Client: The target is a META domain-containing protein from Cellulomonas.

Target sequence: MSGLAGTWTVVRIGTAATAEGAQGRPSLTFEGDGQVFGYGGVNRLRGTWTLDVDRLAFGPVVATRMAGPDDVTATETALLALLARPARLTLQGGPDHAVLHGVDGTEAELVREVGA

Starting minibinder: MKKTVTLIFRDRIKTMEFDEEDSPLYQYFLKQLDKMEERIRETVTDPEERLKLFKKELKELIEEFIKWFEKHQ

Structure prediction before any mutation:
């Protein structure tokens, strides 16, 4: 039972709701037991992930940013900082709503996209 | 217009900024990443083997890029 596989919209990072960028809201797609792809407004993210019970870790990961407004950049920087260290994953009332709890208490809230 | 590369590798995060629009180092890294992904997609059909090779080669590319970036400091 893989609770994480699929595509998730990142709807909040810390206290900030994410905004729709040029290619939609930020998203992460987790494939099977290994590869992750993402979009953070004006960026591409590619890399690897592992999940041990509820301990989610990423790496190696590369994210590239071409251009963007300062507030989009700050939100994306916060997401990347959270992904850089292992996080605890919790499901919120079902398999389609999750929170990543970063080591410093920062949260990322994820909602599974339709058909996931 | 600023361009960045952020790397997450071995529990570390490193963000590198490129102040000029046509920075050769930024464009070289983007091309190497794209070439690696396309080659793996074209030559490896098993998804599990693709992941293993992707992880290995991405790690190698990251290490190479960090070395180049540090030499241009």
């Amino acid at each position: 039972m893989s609770g994480l596989a699929g595509t998730w919209t990142v709807v909040r990072i810390g206290t900030a709701a994410t905004a729709e960028g040029a290619q939609g809201r930020p998203s992460l797609t987790f494939e099977g037991d290994g590869q992750v792809f993402g979009y953070g407004g004006v960026n591409r993210l590619r890399g690897t992930w592992t999940l041990d019970v509820d301990r989610l870790a990423f790496g190696p990961v590369v994210a590239t940013r071409m251009a963007g407004p300062d507030d989009v950049t700050a939100t994306e920087t916060a997401l990347l900082a959270l992904l850089a260290r292992p996080a605890r994953l919790t499901l919120q009332g079902g398999p389609d709503h999750a929170v990543l709890h970063g080591v410093d208490g920062t949260e990322a809230e994820l909602v599974r996209e339709v058909g996931a | 217009m600023k361009k960045t590369v952020t790397l997450i590798f071995r529990d570390r995060i490193k963000t590198m900024e490129f102040d000029e629009e046509d920075s050769p180092l930024y464009q070289y890294f983007l091309k190497q990443l794209d070439k690696m992904e396309e080659r793996i997609r074209e030559t490896v059909t098993d998804p599990e083997e693709r992941l293993k090779l992707f992880k290995k080669e991405l790690k190698e590319l990251i290490e190479e890029f960090i070395k180049w970036f540090e030499k241009h400091q």

Consultant: All structures and outcomes here are computed predictions, so real binding may differ.

Client: The first round is M1L+V5W+T6M. The binder's M1 rests against target A67. On its first strand, V5 grazes target V62, A63 and T64, while T6 pairs backbones with target A63 and touches L80.

Consultant: This is predicted to be severely damaging, and no reliable binding pose emerges. The bulkier side chains may disrupt the pairing between binder and target strands.

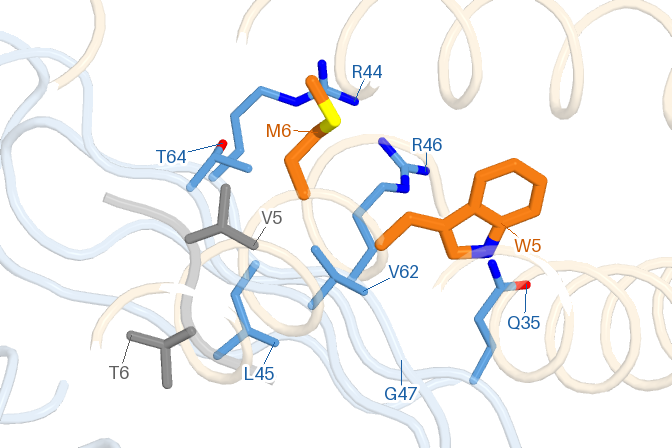
T6M and V5W are overlaid on the parent's pose near target R46, V62 and T64, with old side chains gray, new ones orange and target residues blue. These views use one predicted model apiece and draw its polar contacts as dashes; only those that persist from model to model count as bonds in the text.

Client: What about K2Y+V5P+T6S? The same strand positions change, along with loop residue K2, which brushes target R65, M66 and A67.

Consultant: The set is predicted to be very damaging, leaving the binder's placement uncertain. Proline lacks a backbone NH and fits strands poorly, making it a plausible but unproven cause.

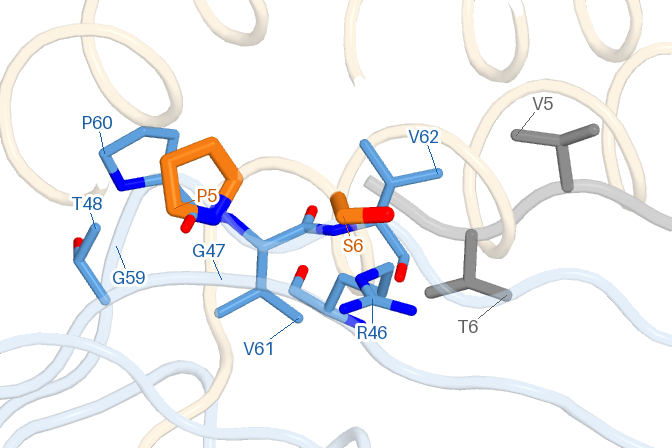
T6S and V5P are overlaid on the parent's pose near target P60, V61 and V62.

Client: R50Q+K55R alters the second helix. R50 has no stable target contact, and K55 lies against target T48 and P60.

Consultant: The pair is predicted to be strongly damaging. R55 keeps target T48 and hydrogen-bonds to the W49 backbone but leaves P60, while binder L58 loses target V62. The lost nonpolar packing may matter, though neither change is isolated.

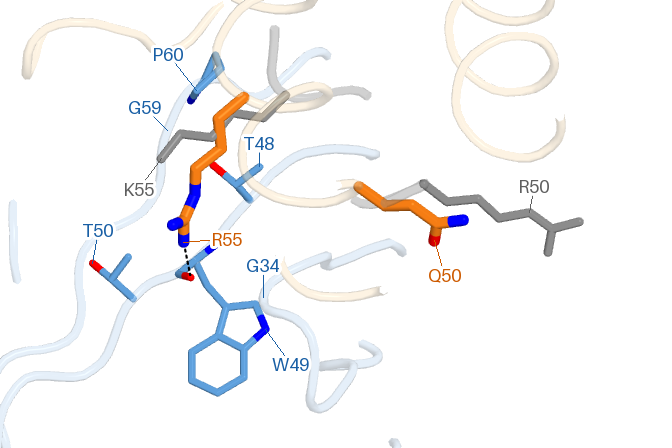
K55R and R50Q appear with target T48, W49 and P60.

Client: And Y26I+K55A? Y26, in the first helix, hydrogen-bonds to the backbone of target R65, and K55 meets target T48 and P60.

Consultant: That is predicted to be highly damaging, with no dependable pose. Isoleucine cannot supply that hydrogen bond and alanine has little reach, so either could contribute.

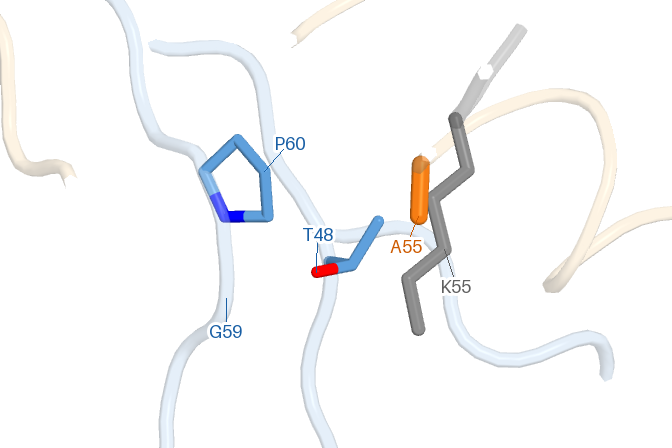
K55A is shown beside target T48, G59 and P60.

Client: Next is T4I+F29N. Strand residue T4 hydrogen-bonds to target R65, including backbone to backbone, and F29 in the first helix covers target V62.

Consultant: Together they are predicted to be severely damaging. The binder cannot be placed reliably, perhaps because polar asparagine is a poor partner for valine.

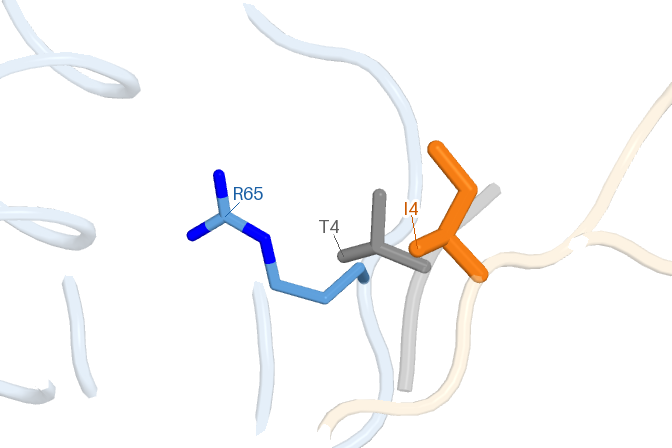
T4I is shown beside target R65.

Client: How does T4A+L51S+F54Y fare? T4 bonds to target R65. In the second helix, L51 touches target G34, and F54 lies over target Q35, G47 and T48.

Consultant: It is predicted to be advantageous and becomes the parent sequence. A4 keeps the backbone bond and nestles against target R65, suggesting threonine's hydroxyl is dispensable. Y54 retains target Q35 and T48, S51 skims target D33 and G34, and binder P47 gains target D33. Binder T6 and I8 also gain target R65 and L80, respectively. A small polar serine may suit the target's acidic loop, but the changes share the credit.

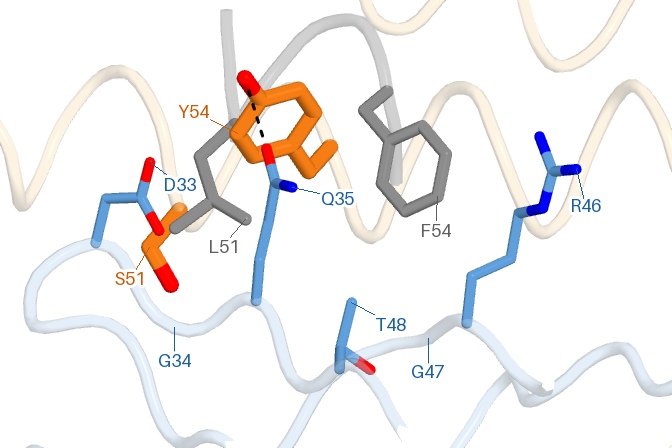
F54Y and L51S appear with target D33, G34, Q35 and T48.

Client: Then comes T6Y+D11N+E37K. T6 contacts target A63, R65 and L80, loop residue D11 grazes target A84, and E37 in the first helix forms a salt bridge with target R46.

Consultant: This is predicted to be very damaging, and no trustworthy pose results. Putting lysine opposite arginine could turn attraction into repulsion, though the other changes may contribute.

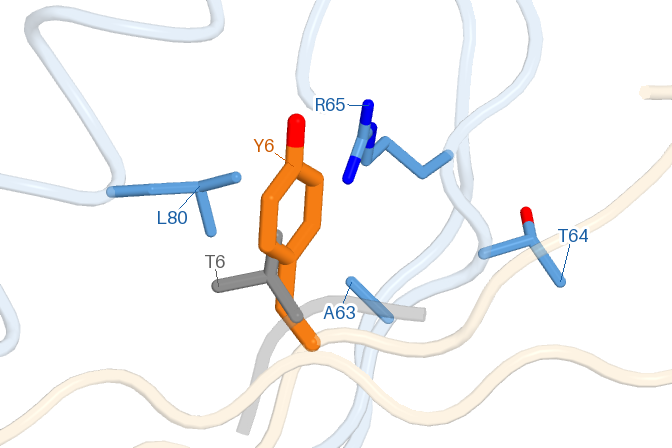
T6Y is drawn with target A63, R65 and L80.

Client: What of L30I+L33M+K55E? In the first helix, L30 touches target T64, and L33 meets target R46 and V62. K55 sits against target T48 and P60.

Consultant: The combination is predicted to be strongly damaging. M33 preserves its contacts, but I30 loses target T64, E55 loses target P60, and binder T6 and I13 leave target L80. Packing seems to loosen at several sites.

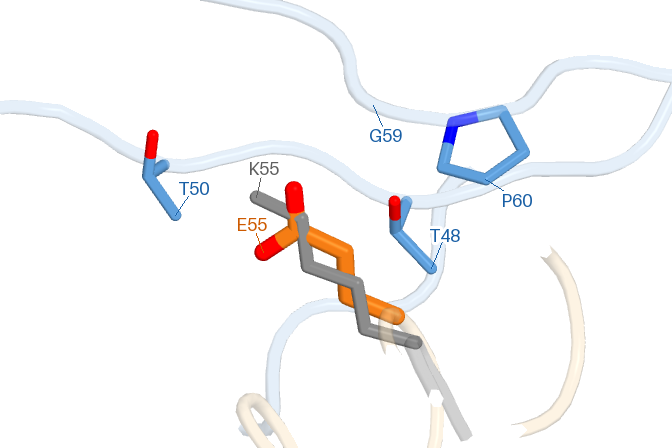
K55E is drawn with target T48, T50 and P60.

Client: And F29W+L58F? F29 touches target V62, while L58 in the second helix touches target P60.

Consultant: These are predicted to be highly damaging. F58 spreads across target R46, G47, T48, P60 and V62, but W29 has no lasting contact, and binder L33 loses target R46 and V62. The larger rings may crowd their neighbours.

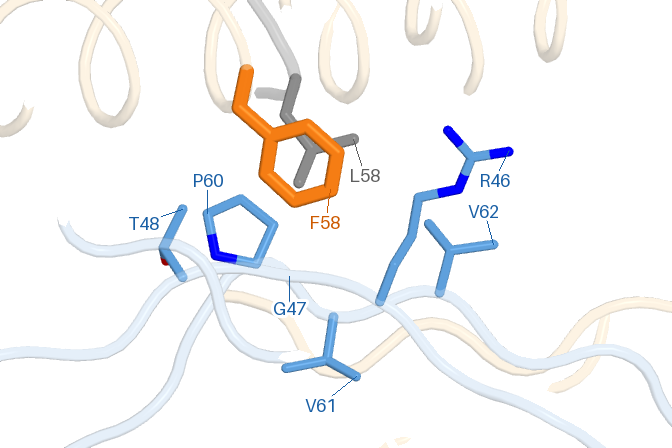
L58F appears among target R46, G47, P60 and V62.

Client: L7V+I8L alters the first strand. L7 touches target V62, and I8 pairs backbones with target V61 while sitting among V61, L80, L83 and A84.

Consultant: The pair is predicted to be damaging. Both residues keep their partners, so their contacts don't explain it. Elsewhere, binder T6 loses target R65 and binder L33 loses target V62, despite other gains. Side-chain shape may matter here.

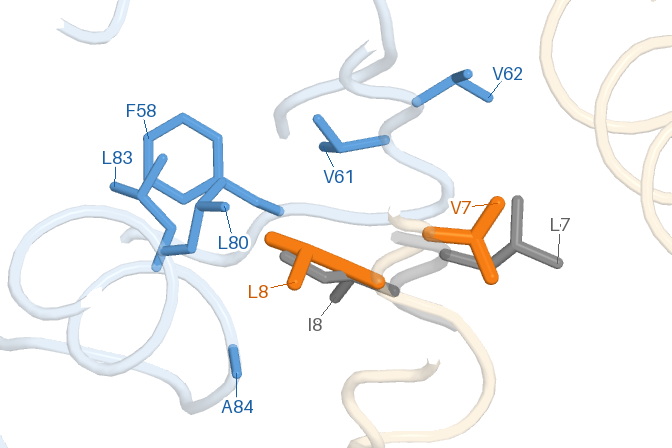
I8L and L7V appear with target V61, V62, L80 and L83.

Client: What happens with T6Y+R50H? T6 contacts target A63, R65 and L80, and in this parent R50 forms a salt bridge with target D33.

Consultant: It is predicted to be severely damaging. Y6 keeps its partners and adds a hydrogen bond to target R65. H50 bonds to the backbone of target D33, but the salt bridge disappears, as does binder P47's contact there. Histidine, being mostly neutral, probably suits aspartate less well, although tyrosine's bulk could also hurt.

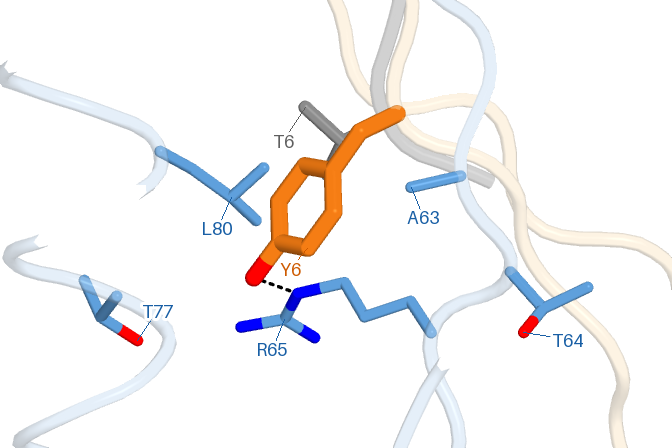
T6Y is shown with target A63, R65, T77 and L80.

Client: How about R41K+L58F? R41, in the first helix, has no regular target partner, and L58 rests on target P60.

Consultant: That is predicted to be very damaging. K41 only brushes target D33. F58 adds target R46, G47 and V62, while binder L33 and I62 both lose V62, so the ring may displace useful packing.

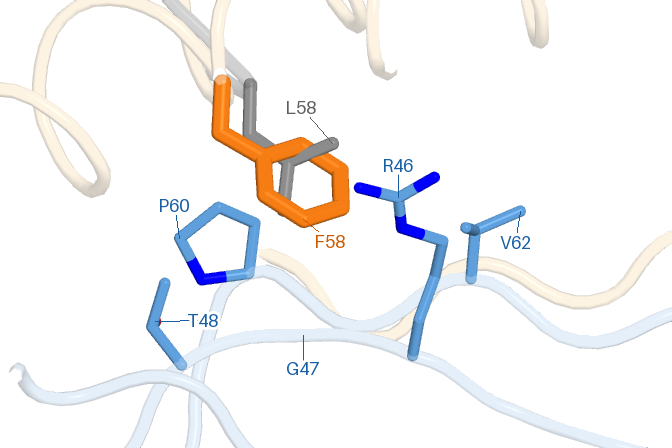
L58F is drawn beside target R46, P60 and V62.

Client: D22T+W68E changes one residue in each helix, neither in steady contact with the target.

Consultant: The pair is predicted to be advantageous, and both changes join the parent sequence. Neither new residue engages the target, so contacts offer no explanation. An effect on the binder's own fold or surface is possible.

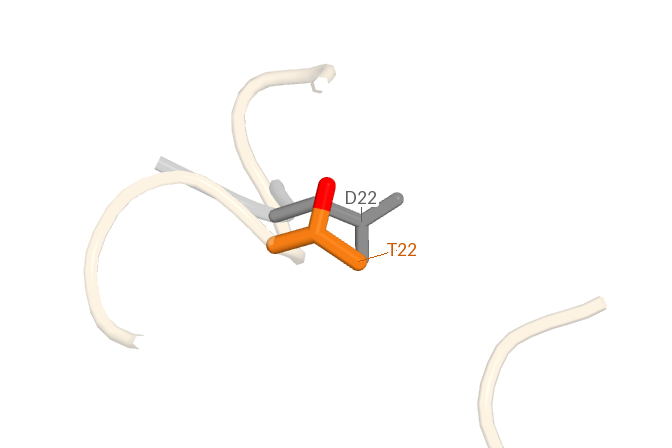
D22T is shown with no target residue near enough to draw.

Client: And L33V+K55R+K59A? L33 meets target R46 and V62, K55 meets target T48 and P60, and K59 in the second helix grazes that proline.

Consultant: This is predicted to be tolerated, about level with the parent sequence, which stays. V33 only skims target R46, R55 touches target T48 and T50, and A59 still grazes target P60. Binder S51 now bonds to target D33 backbone to backbone, and the new contacts may offset the lost packing.

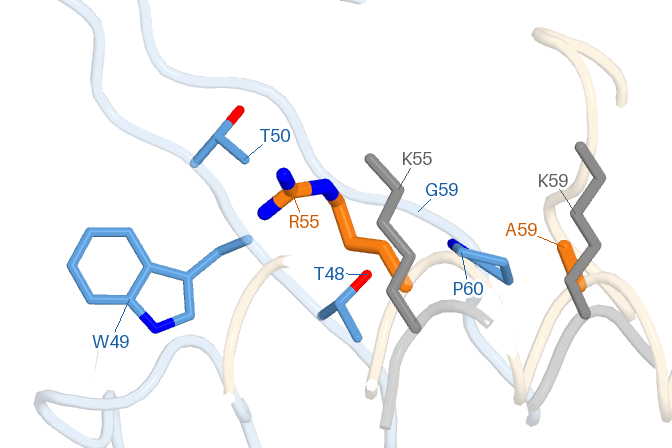
K55R and K59A appear with target T48, T50 and P60.

Client: What about M1S+V5I? M1 now only brushes target A67, and V5 lightly touches target V62, A63 and R65.

Consultant: These are predicted to be advantageous and carry forward into the parent sequence. S1 has no stable contact, and I5 only grazes target V62 and A63. Elsewhere, binder S51 settles against target D33 and binder L58 against target G47. Isoleucine may support the strand better, but its effect is not separated from serine's.

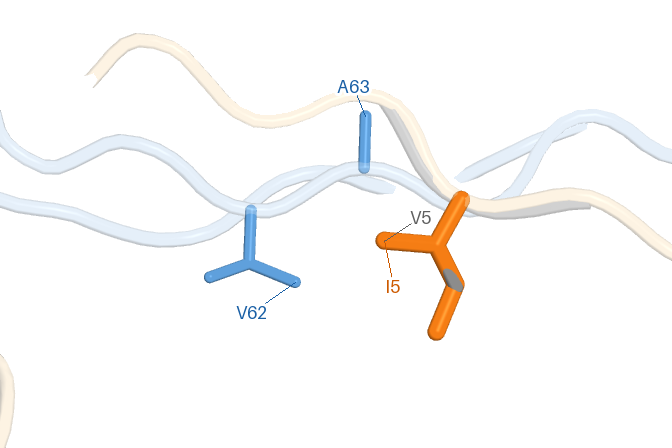
V5I is shown beside target V62 and A63.

Client: Next is P47H+L58F, in the second helix. P47 touches target D33, and L58 touches target G47 and P60.

Consultant: The result is predicted to be damaging. H47 adds target G32, and F58 adds target R46 and V62. However, binder I13, L30 and E37 lose packing against target A84, T64 and R46, respectively. Local gains may come at the expense of the wider fit.

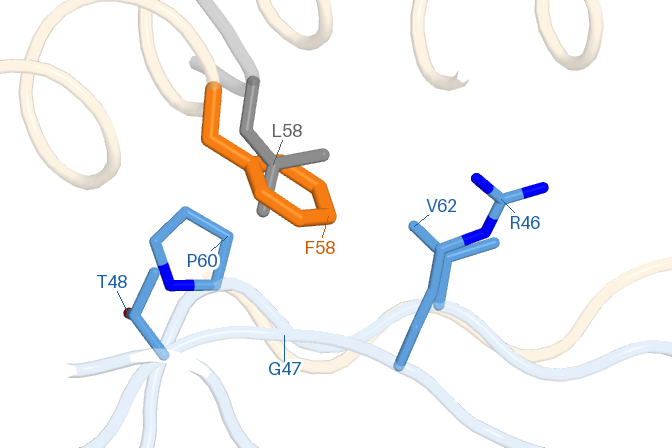
L58F appears with target R46, G47, P60 and V62.

Client: And K2L+L33V? K2 has no steady partner in this parent, while L33 lies against target R46 and V62.

Consultant: This is predicted to be strongly damaging. L2 reaches target T64 and M66, and V33 merely brushes target R46. Binder I8, F9 and L30 lose target L80, P60 and T64, respectively. Since L33V also occurs in a tolerated set, L2 may be pulling the strand out of position, though the backgrounds differ.

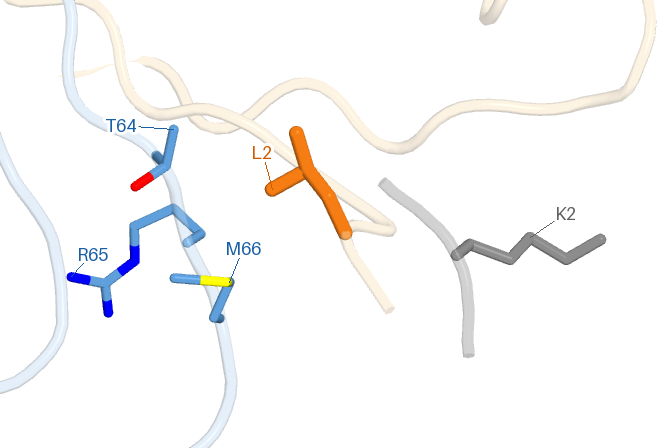
K2L is shown near target T64, R65 and M66, with the old binder overlaid on the new pose.

Client: Which design is best overall?

Consultant: The one carrying M1S+T4A+V5I+D22T+L51S+F54Y+W68E, a set predicted to be strongly advantageous relative to the start.

Final sequence: SKKAITLIFRDRIKTMEFDEETSPLYQYFLKQLDKMEERIRETVTDPEERSKLYKKELKELIEEFIKEFEKHQ

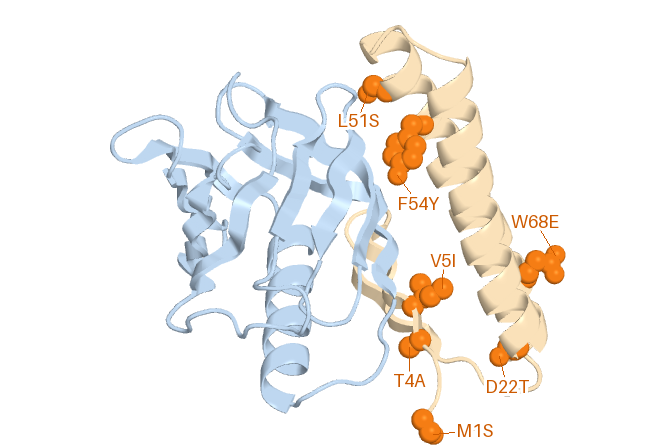
The whole final complex shows the target in pale blue and the binder in pale orange, with side chains that differ from the start as orange spheres.

Client: So what does this target want from a binder?

Consultant: The predictions favor a strand whose positions 4, 6 and 8 pair backbones with target R65, A63 and V61. Alanine suffices at 4, compact threonine suits 6, and isoleucine at 8, helped by binder I13, covers the target's hydrophobic patch around L80 and A84.

They also favor nonpolar cover for target P60 and V62, supplied by binder L7, F9, F29, L33, L58 and I62, with binder L30 on target T64. Binder Y54 and K55 lay a ring and a long side chain over target T48. Charges are complementary: binder D34 and E37 face target R46, while binder R50, beside the small polar S51, faces target D33.

The warnings come from combined changes, so they are tentative. The predictions disfavor proline in the pairing strand, bulky residues at 6, phenylalanine at 58, alanine or glutamate at 55, replacing F29, and giving up the salt bridges. They favor preserving the fit across the whole interface over adding contacts with one large side chain.